Researcher: This site offers a long, largely nonpolar helical surface interspersed with charges, so a binder has to cover the greasy parts without stranding polar groups. The target is an ArnR1-like winged helix-turn-helix domain-containing protein from a Nitrososphaerota archaeon, possibly just one domain of it.

Target sequence: MIRRSKLEVFMDIMKVVAEEREMRRTRIMYKANLAWKVLNEALDSMEKRGMLQSEETPSGVFVKLTPTGKEILDRFCEVESVFVERTDAAIQLMYPTTKMNALR

Starting minibinder: MSEEEEELIEELKRKIREFLHSLFIGYFEILLLIFLGGSKEEIEEAMRRIREESERMIEEIEEVRERI

Here is the predicted structure of the unmutated complex.
């Protein structure tokens, strides 16, 4: 079993944050299933690189995607979707089976 | 084809799929590091991890192939 790479963690965080206009760090932690330390290190790195933006308020720290972060997420998801579809098709051609498992 | 052979073929397909996806993730990670100003150390660590994972995954694929 392989742990999530840094990129996978970043994408998971961005997918979660994209569900709402802005999100508290603790809510991101629960939805992305990350340890608090791992989450905060990822958030700091992503903010430094301009993918996320944090705001401190009396009620807590909120995180939202920047336009750059949204663009990166959209491009990653688009390319990943095509990649998975094409590789699944290629693998089926190389190793065809007749069982119903080809339906998923 | 036997049920055992079909199970091995499905395992092979799964391992190949996992390998190709791992390469995609590593490639995209390096591209983002370059575009977003990742450090030399970060890029080198990513390259080392990708190589190590790739070598292991290729070995696993070959082990299954030999059983078919």
């Amino acid at each position: 079993m392989i742990r999530r790479s840094k990129l996978e963690v970043f994408m998971d965080i961005m997918k979660v944050v994209a569900e709402e206009r802005e999100m508290r760090r603790t809510r991101i932690m629960y939805k992305a299933n990350l340890a608090w330390k791992v989450l905060n290190e990822a958030l700091d790195s992503m903010e430094k690189r301009g993918m996320l933006q944090s705001e401190e308020t009396p009620s807590g720290v909120f995180v939202k995607l920047t336009p750059t972060g949204k663009e990166i997420l959209d491009r990653f998801c688009e390319v990943e979707s095509v990649f998975v579809e094409r590789t699944d098709a290629a693998i089926q051609l190389m190793y065809p089976t007749t069982k119903m498992n080809a339906l998923r | 084809m036997s049920e055992e052979e079909e199970e091995l073929i499905e395992e092979l397909k799964r391992k190949i799929r996992e390998f190709l996806h791992s390469l995609f993730i590593g490639y995209f990670e390096i591209l983002l590091l370059i575009f977003l100003g990742g450090s030399k150390e970060e890029i080198e660590e990513a390259m080392r991890r990708i190589r190590e994972e790739s070598e292991r995954m290729i070995e696993e694929i070959e082990e299954v192939r030999e059983r078919i």

Modeller: The binder has two helices, and the first makes nearly all the contacts. Every structure and binding change here is computed by a model that scores predicted interfaces, and none is measured. Each trial is compared with the reference, the best design so far.

Researcher: Binder G38, in the loop, grazes target R49. What does G38→E do?

Modeller: Predicted affinity decreases. The glutamate forms a salt bridge with target K6, and binder F28 reaches target V79, but binder E42 loses its bridge to target R49 and binder L36 leaves target M51. The loop may need glycine's flexibility.

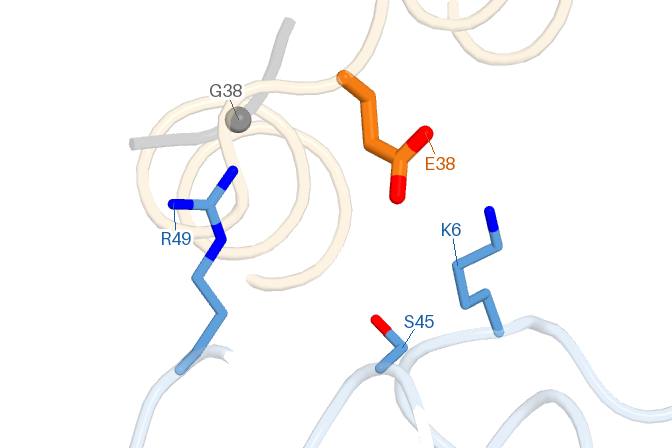
Binder G38→E near target K6, S45 and R49, with the old side chain gray, the new one orange and target residues blue. Dashes in these pictures mark polar contacts in a single prediction; the text counts only contacts that most of the models share.

Researcher: In the second helix, binder R49 brushes target S5, while binder R65 has no lasting contact. What about R49→S with R65→Y?

Modeller: The pair is inferior by the score. Neither new residue holds on to the target, and this trial cannot separate their effects.

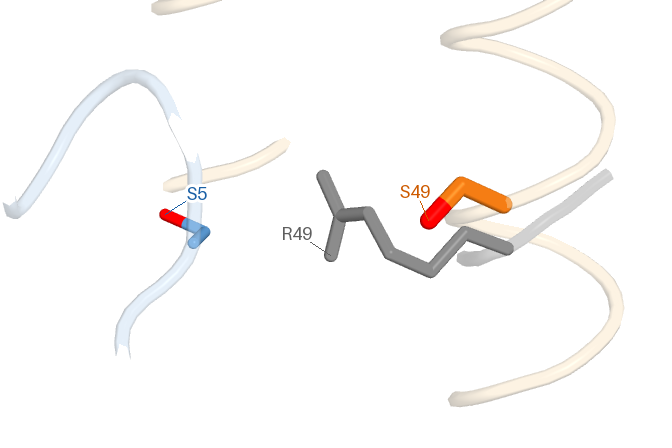
Binder R49→S with target S5.

Researcher: Binder L32, late in the first helix, rests on target I72. And L32→F?

Modeller: Predicted binding is essentially unchanged. The ring keeps target I72 and adds L7 and M11, while binder F28 shifts from target L7 to V79. The neighbours may simply be redistributing the same nonpolar surface.

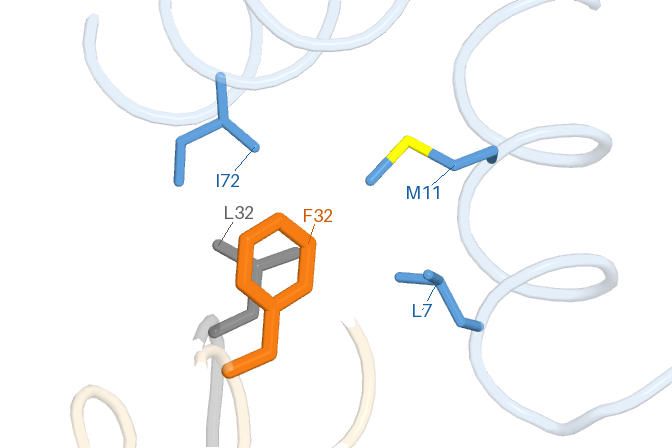
Binder L32→F with target L7, M11 and I72.

Researcher: Midway along that helix, binder L20 lies against target F83 and T87. How does L20→V fare?

Modeller: It is expected to be a weaker binder. Valine keeps both partners, but binder K13 loses its hydrogen bond to target Q92, and binder L36 leaves target M51. Valine branches close to the backbone, which may sit awkwardly in this helix.

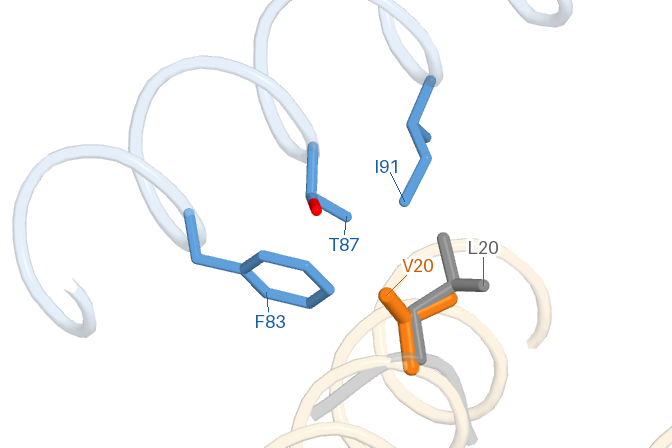
Binder L20→V with target F83, T87 and I91.

Researcher: Binder L12, earlier in the helix, touches target Y95. What happens with L12→M?

Modeller: Predicted affinity stays about level. Methionine also meets target Y95, although binder I16 no longer does. Either flexible nonpolar side chain seems adequate beside that ring.

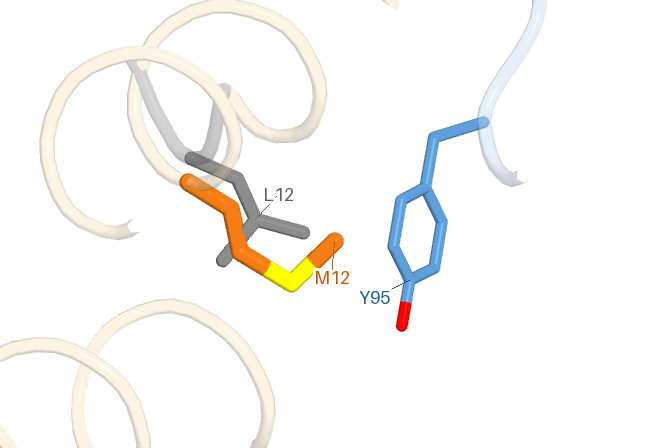
Binder L12→M with target Y95.

Researcher: Binder E29, in the first helix, leans on target L7. What about E29→L?

Modeller: Predicted binding is greatly reduced. Leucine touches target L7, E8 and M11, and the surroundings rearrange. Binder F28 trades target L7 for M11, binder L33 reaches target L7, and binder L36 gains a backbone hydrogen bond with target R49. Meanwhile, binder I25 loses target E8, and the bridge from binder E42 to target R49 breaks. The added nonpolar contact may come at the expense of the overall fit.

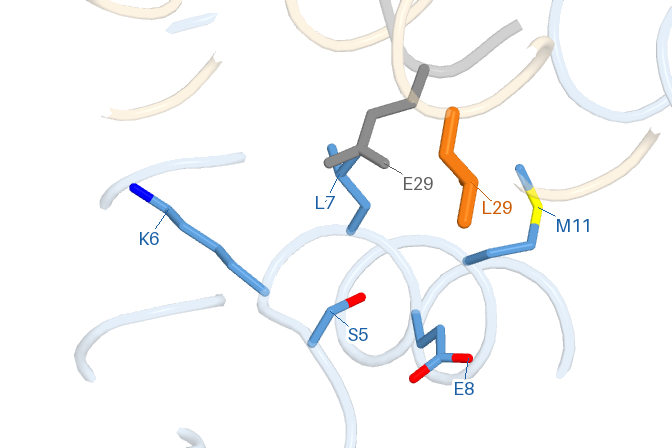
Binder E29→L with target S5, K6, L7, E8 and M11.

Researcher: Binder K13, also in the first helix, lies along target I91 and Y95 and hydrogen-bonds to Q92. And K13→F?

Modeller: Predicted affinity is much lower. The model cannot place this variant with confidence, so its contacts are unknown. Lysine offers a flexible carbon chain with a polar tip, and a rigid ring plausibly cannot fill both roles.

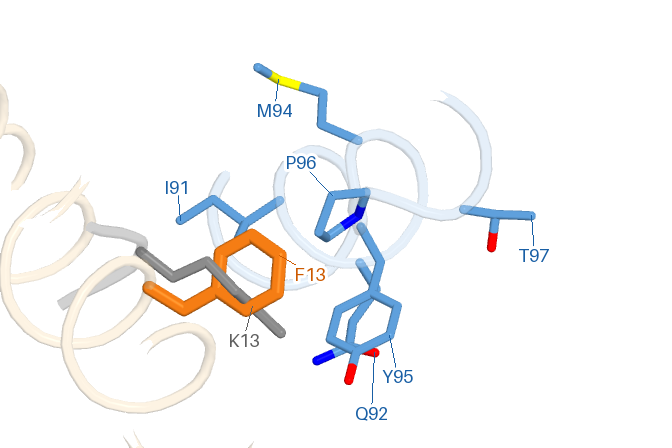
Binder K13→F with target I91, Q92, M94, Y95, P96 and T97.

Researcher: Binder R65, near the end of the second helix, has no stable partner on the target. What does R65→M do?

Modeller: Predicted affinity decreases. Methionine finds no partner either, while binder L32 gains target L7 and binder I16 loses target Y95. The contacts offer no clear explanation.

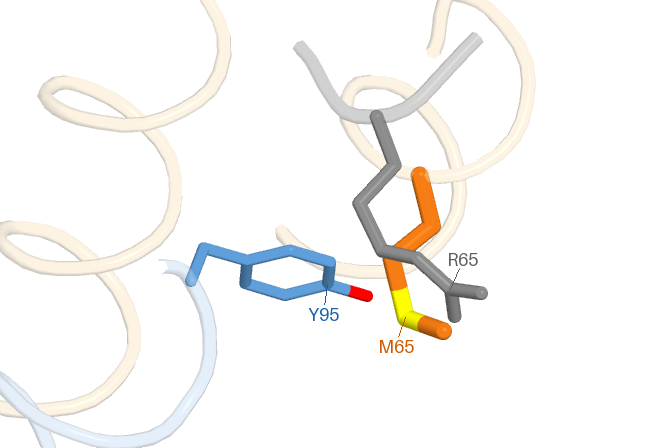
Binder R65→M with target Y95.

Researcher: Back at binder R49, with its glancing contact to target S5, what about R49→K?

Modeller: The score shows no real difference. Lysine keeps the positive charge and makes no persistent contact, so arginine's brush with the target appears dispensable.

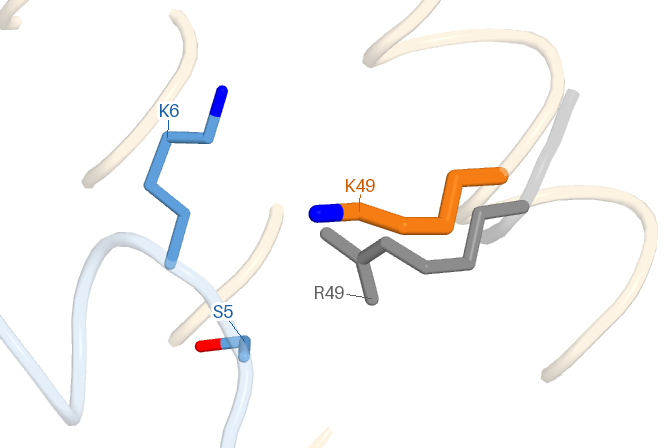
Binder R49→K with target S5 and K6.

Researcher: What if binder L20, against target F83 and T87, takes the mutation L20→S?

Modeller: Predicted binding is about unchanged. Serine gives up target F83 but touches T87 and hydrogen-bonds to it. Binder I9 gains target Y95 and binder F28 gains target R75, while binder I16 loses target Y95. The new bond may offset the lost bulk. The Q92 and M51 contacts on the target disappear here too, so their loss alone cannot explain the valine result.

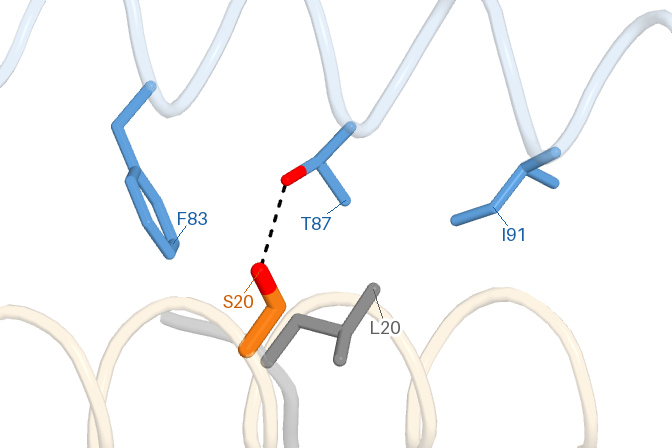
Binder L20→S with target F83, T87 and I91.

Researcher: And R49→E, replacing the binder arginine that skims target S5?

Modeller: Predicted affinity increases, and this becomes the reference. Glutamate has no steady contact, so any reason is indirect. The nearby start of the target chain is rich in basic residues and may favor a negative charge, which would fit lysine making no difference.

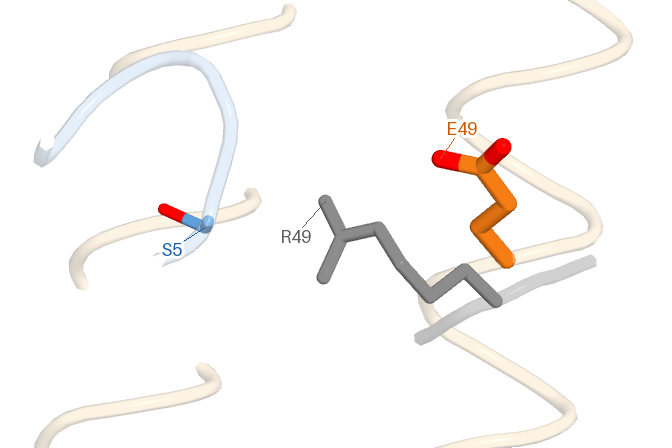
Binder R49→E with target S5.

Researcher: Binder H21, in the middle of the first helix, hydrogen-bonds to target E80. How does H21→Y compare?

Modeller: It is expected to be a stronger binder, and it joins E49 in the reference. Tyrosine still hydrogen-bonds to target E80 and now also packs against E80 and V84. The larger ring probably helps by covering more surface while preserving the polar link.

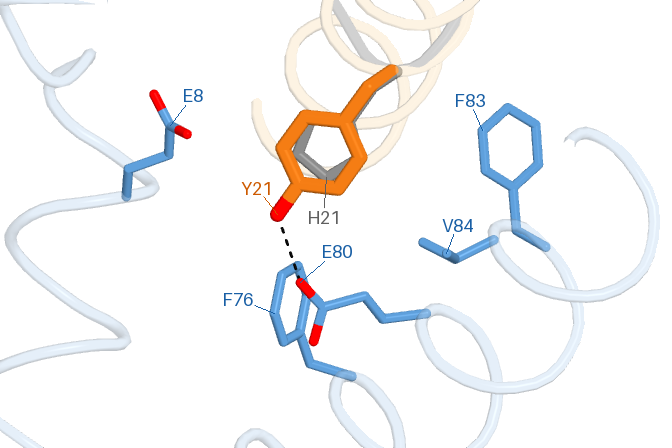
Binder H21→Y with target E8, F76, E80, F83 and V84.

Researcher: Binder Y27 in the first helix and E59 in the second both lack regular target contact. What about Y27→F with E59→K?

Modeller: The pair is superior by the score, so both mutations enter the reference. Neither new residue engages the target. The binder's own packing or charge balance could be responsible, but the contacts do not say, and neither mutation can take the credit alone.

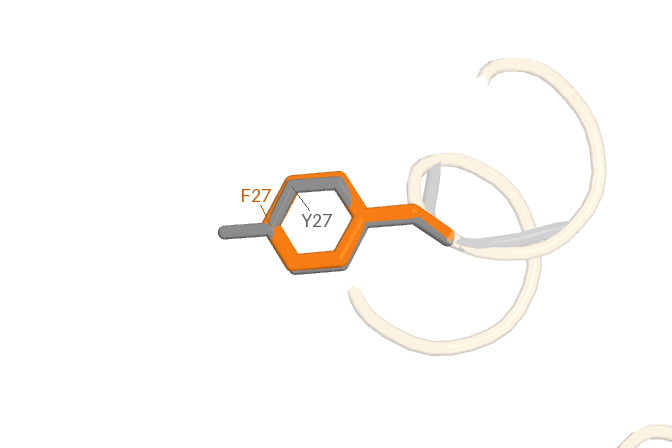
Binder Y27→F, with no target residue close enough to be drawn.

Researcher: Binder F24, in the first helix, nestles among target F76, V79, E80 and F83. What does F24→Y do?

Modeller: Predicted affinity is lower, and the reference stands. Tyrosine keeps those partners and adds hydrogen bonding to the target backbone at F76 and E80, while binder F28 gains target M11 and I72. Burying a hydroxyl in this largely nonpolar pocket may cost more than its bonds repay.

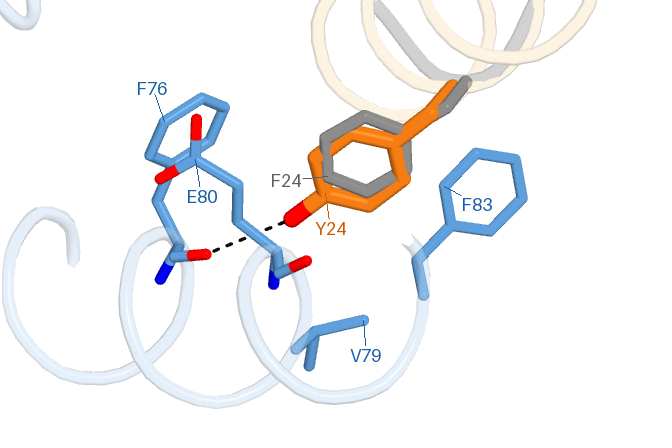
Binder F24→Y with target F76, V79, E80 and F83.

Researcher: Binder E66, at the end of the second helix, has no settled target contact. And E66→R?

Modeller: Predicted binding holds about steady, and the mutation is not kept. Arginine also stays clear of the target, so charge seems to matter little here.

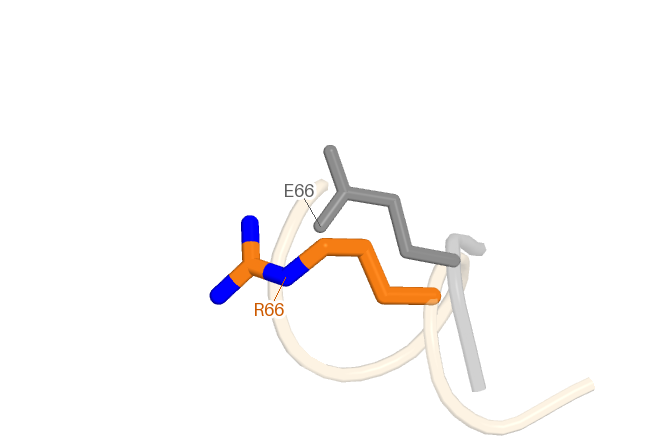
Binder E66→R, with no target residue close enough to be drawn.

Researcher: Binder I25, in the first helix, sits against target L7, E8 and F76. What about I25→R?

Modeller: It is expected to be a far weaker binder. Arginine touches only target E8, with no salt bridge, and abandons L7 and F76. Binder F28 gains target M11, but binder K13 loses a hydrogen bond to the backbone of target Y95. A long, charged side chain probably cannot replace isoleucine's compact fit on this greasy patch.

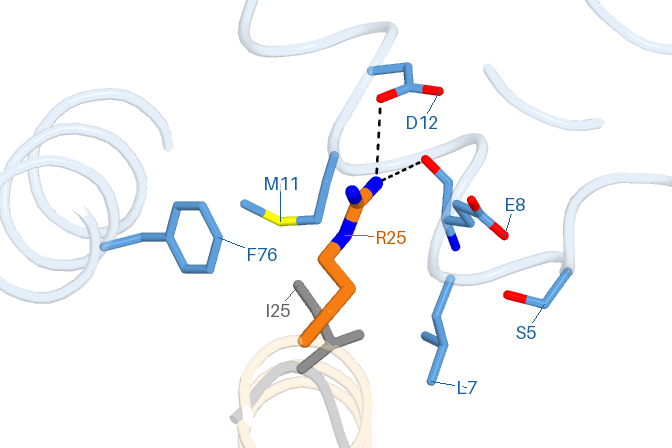
Binder I25→R with target S5, L7, E8, M11, D12 and F76.

Researcher: Returning to binder G38, in the loop just within reach of target R49, how does G38→M fare?

Modeller: Predicted binding is reduced. Methionine packs against target R49, but binder L36 loses target M51, as it does with glutamate. That both charged and nonpolar replacements fall short suggests the turn prefers glycine.

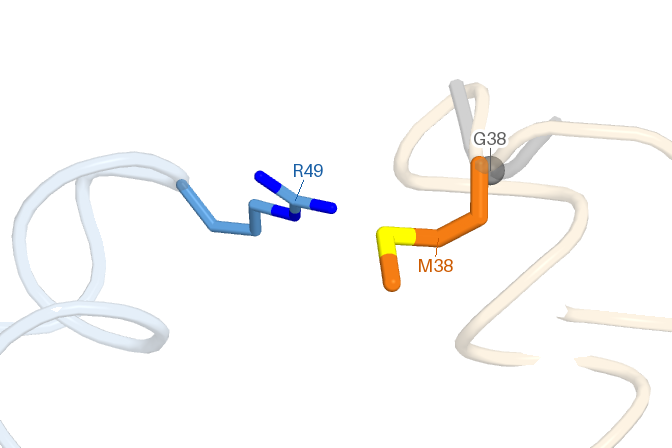
Binder G38→M with target R49.

Researcher: Which design comes out best overall, and what does this target want?

Modeller: The best carries H21→Y, Y27→F, R49→E and E59→K. Its predicted affinity is far higher than the starting design's, and its interface is modelled with confidence.

Final sequence: MSEEEEELIEELKRKIREFLYSLFIGFFEILLLIFLGGSKEEIEEAMREIREESERMIKEIEEVRERI

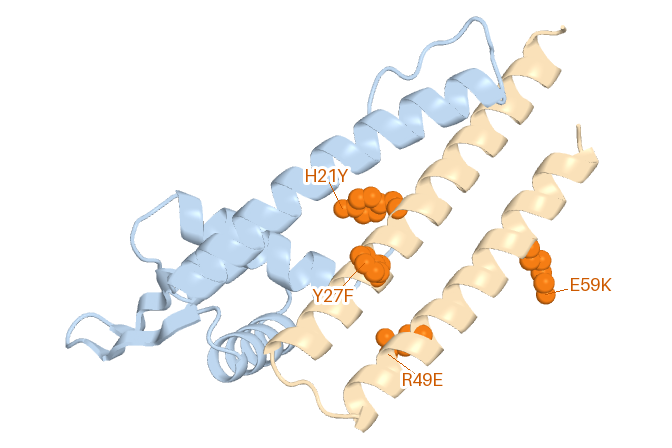
The whole final complex, with the target pale blue, the binder pale orange and side chains that differ from the start as orange spheres.

Modeller: The predictions favor an interface carried by the binder's first helix. Its nonpolar centre uses phenylalanine at 24, against target F76, V79, E80 and F83, and isoleucine at 25, against target L7 and F76. Binder positions 13 and 21 combine packing with hydrogen bonding, through lysine reaching target Q92 and tyrosine reaching target E80. Salt bridges from binder R17 to target D88 and binder E42 to target R49 flank the centre, though neither binder residue is varied here.

There is latitude on the binder for methionine at 12, serine at 20, phenylalanine at 32 and arginine at 66. Away from direct contact, the predictions favor glutamate at 49, the F27 and K59 pair, and keeping arginine at 65. They also favor retaining glycine at 38, and avoiding a ring at 13, valine at 20, a hydroxyl at 24, arginine at 25 and leucine in place of glutamate at 29. Extra contacts alone are a poor guide to predicted affinity on this target.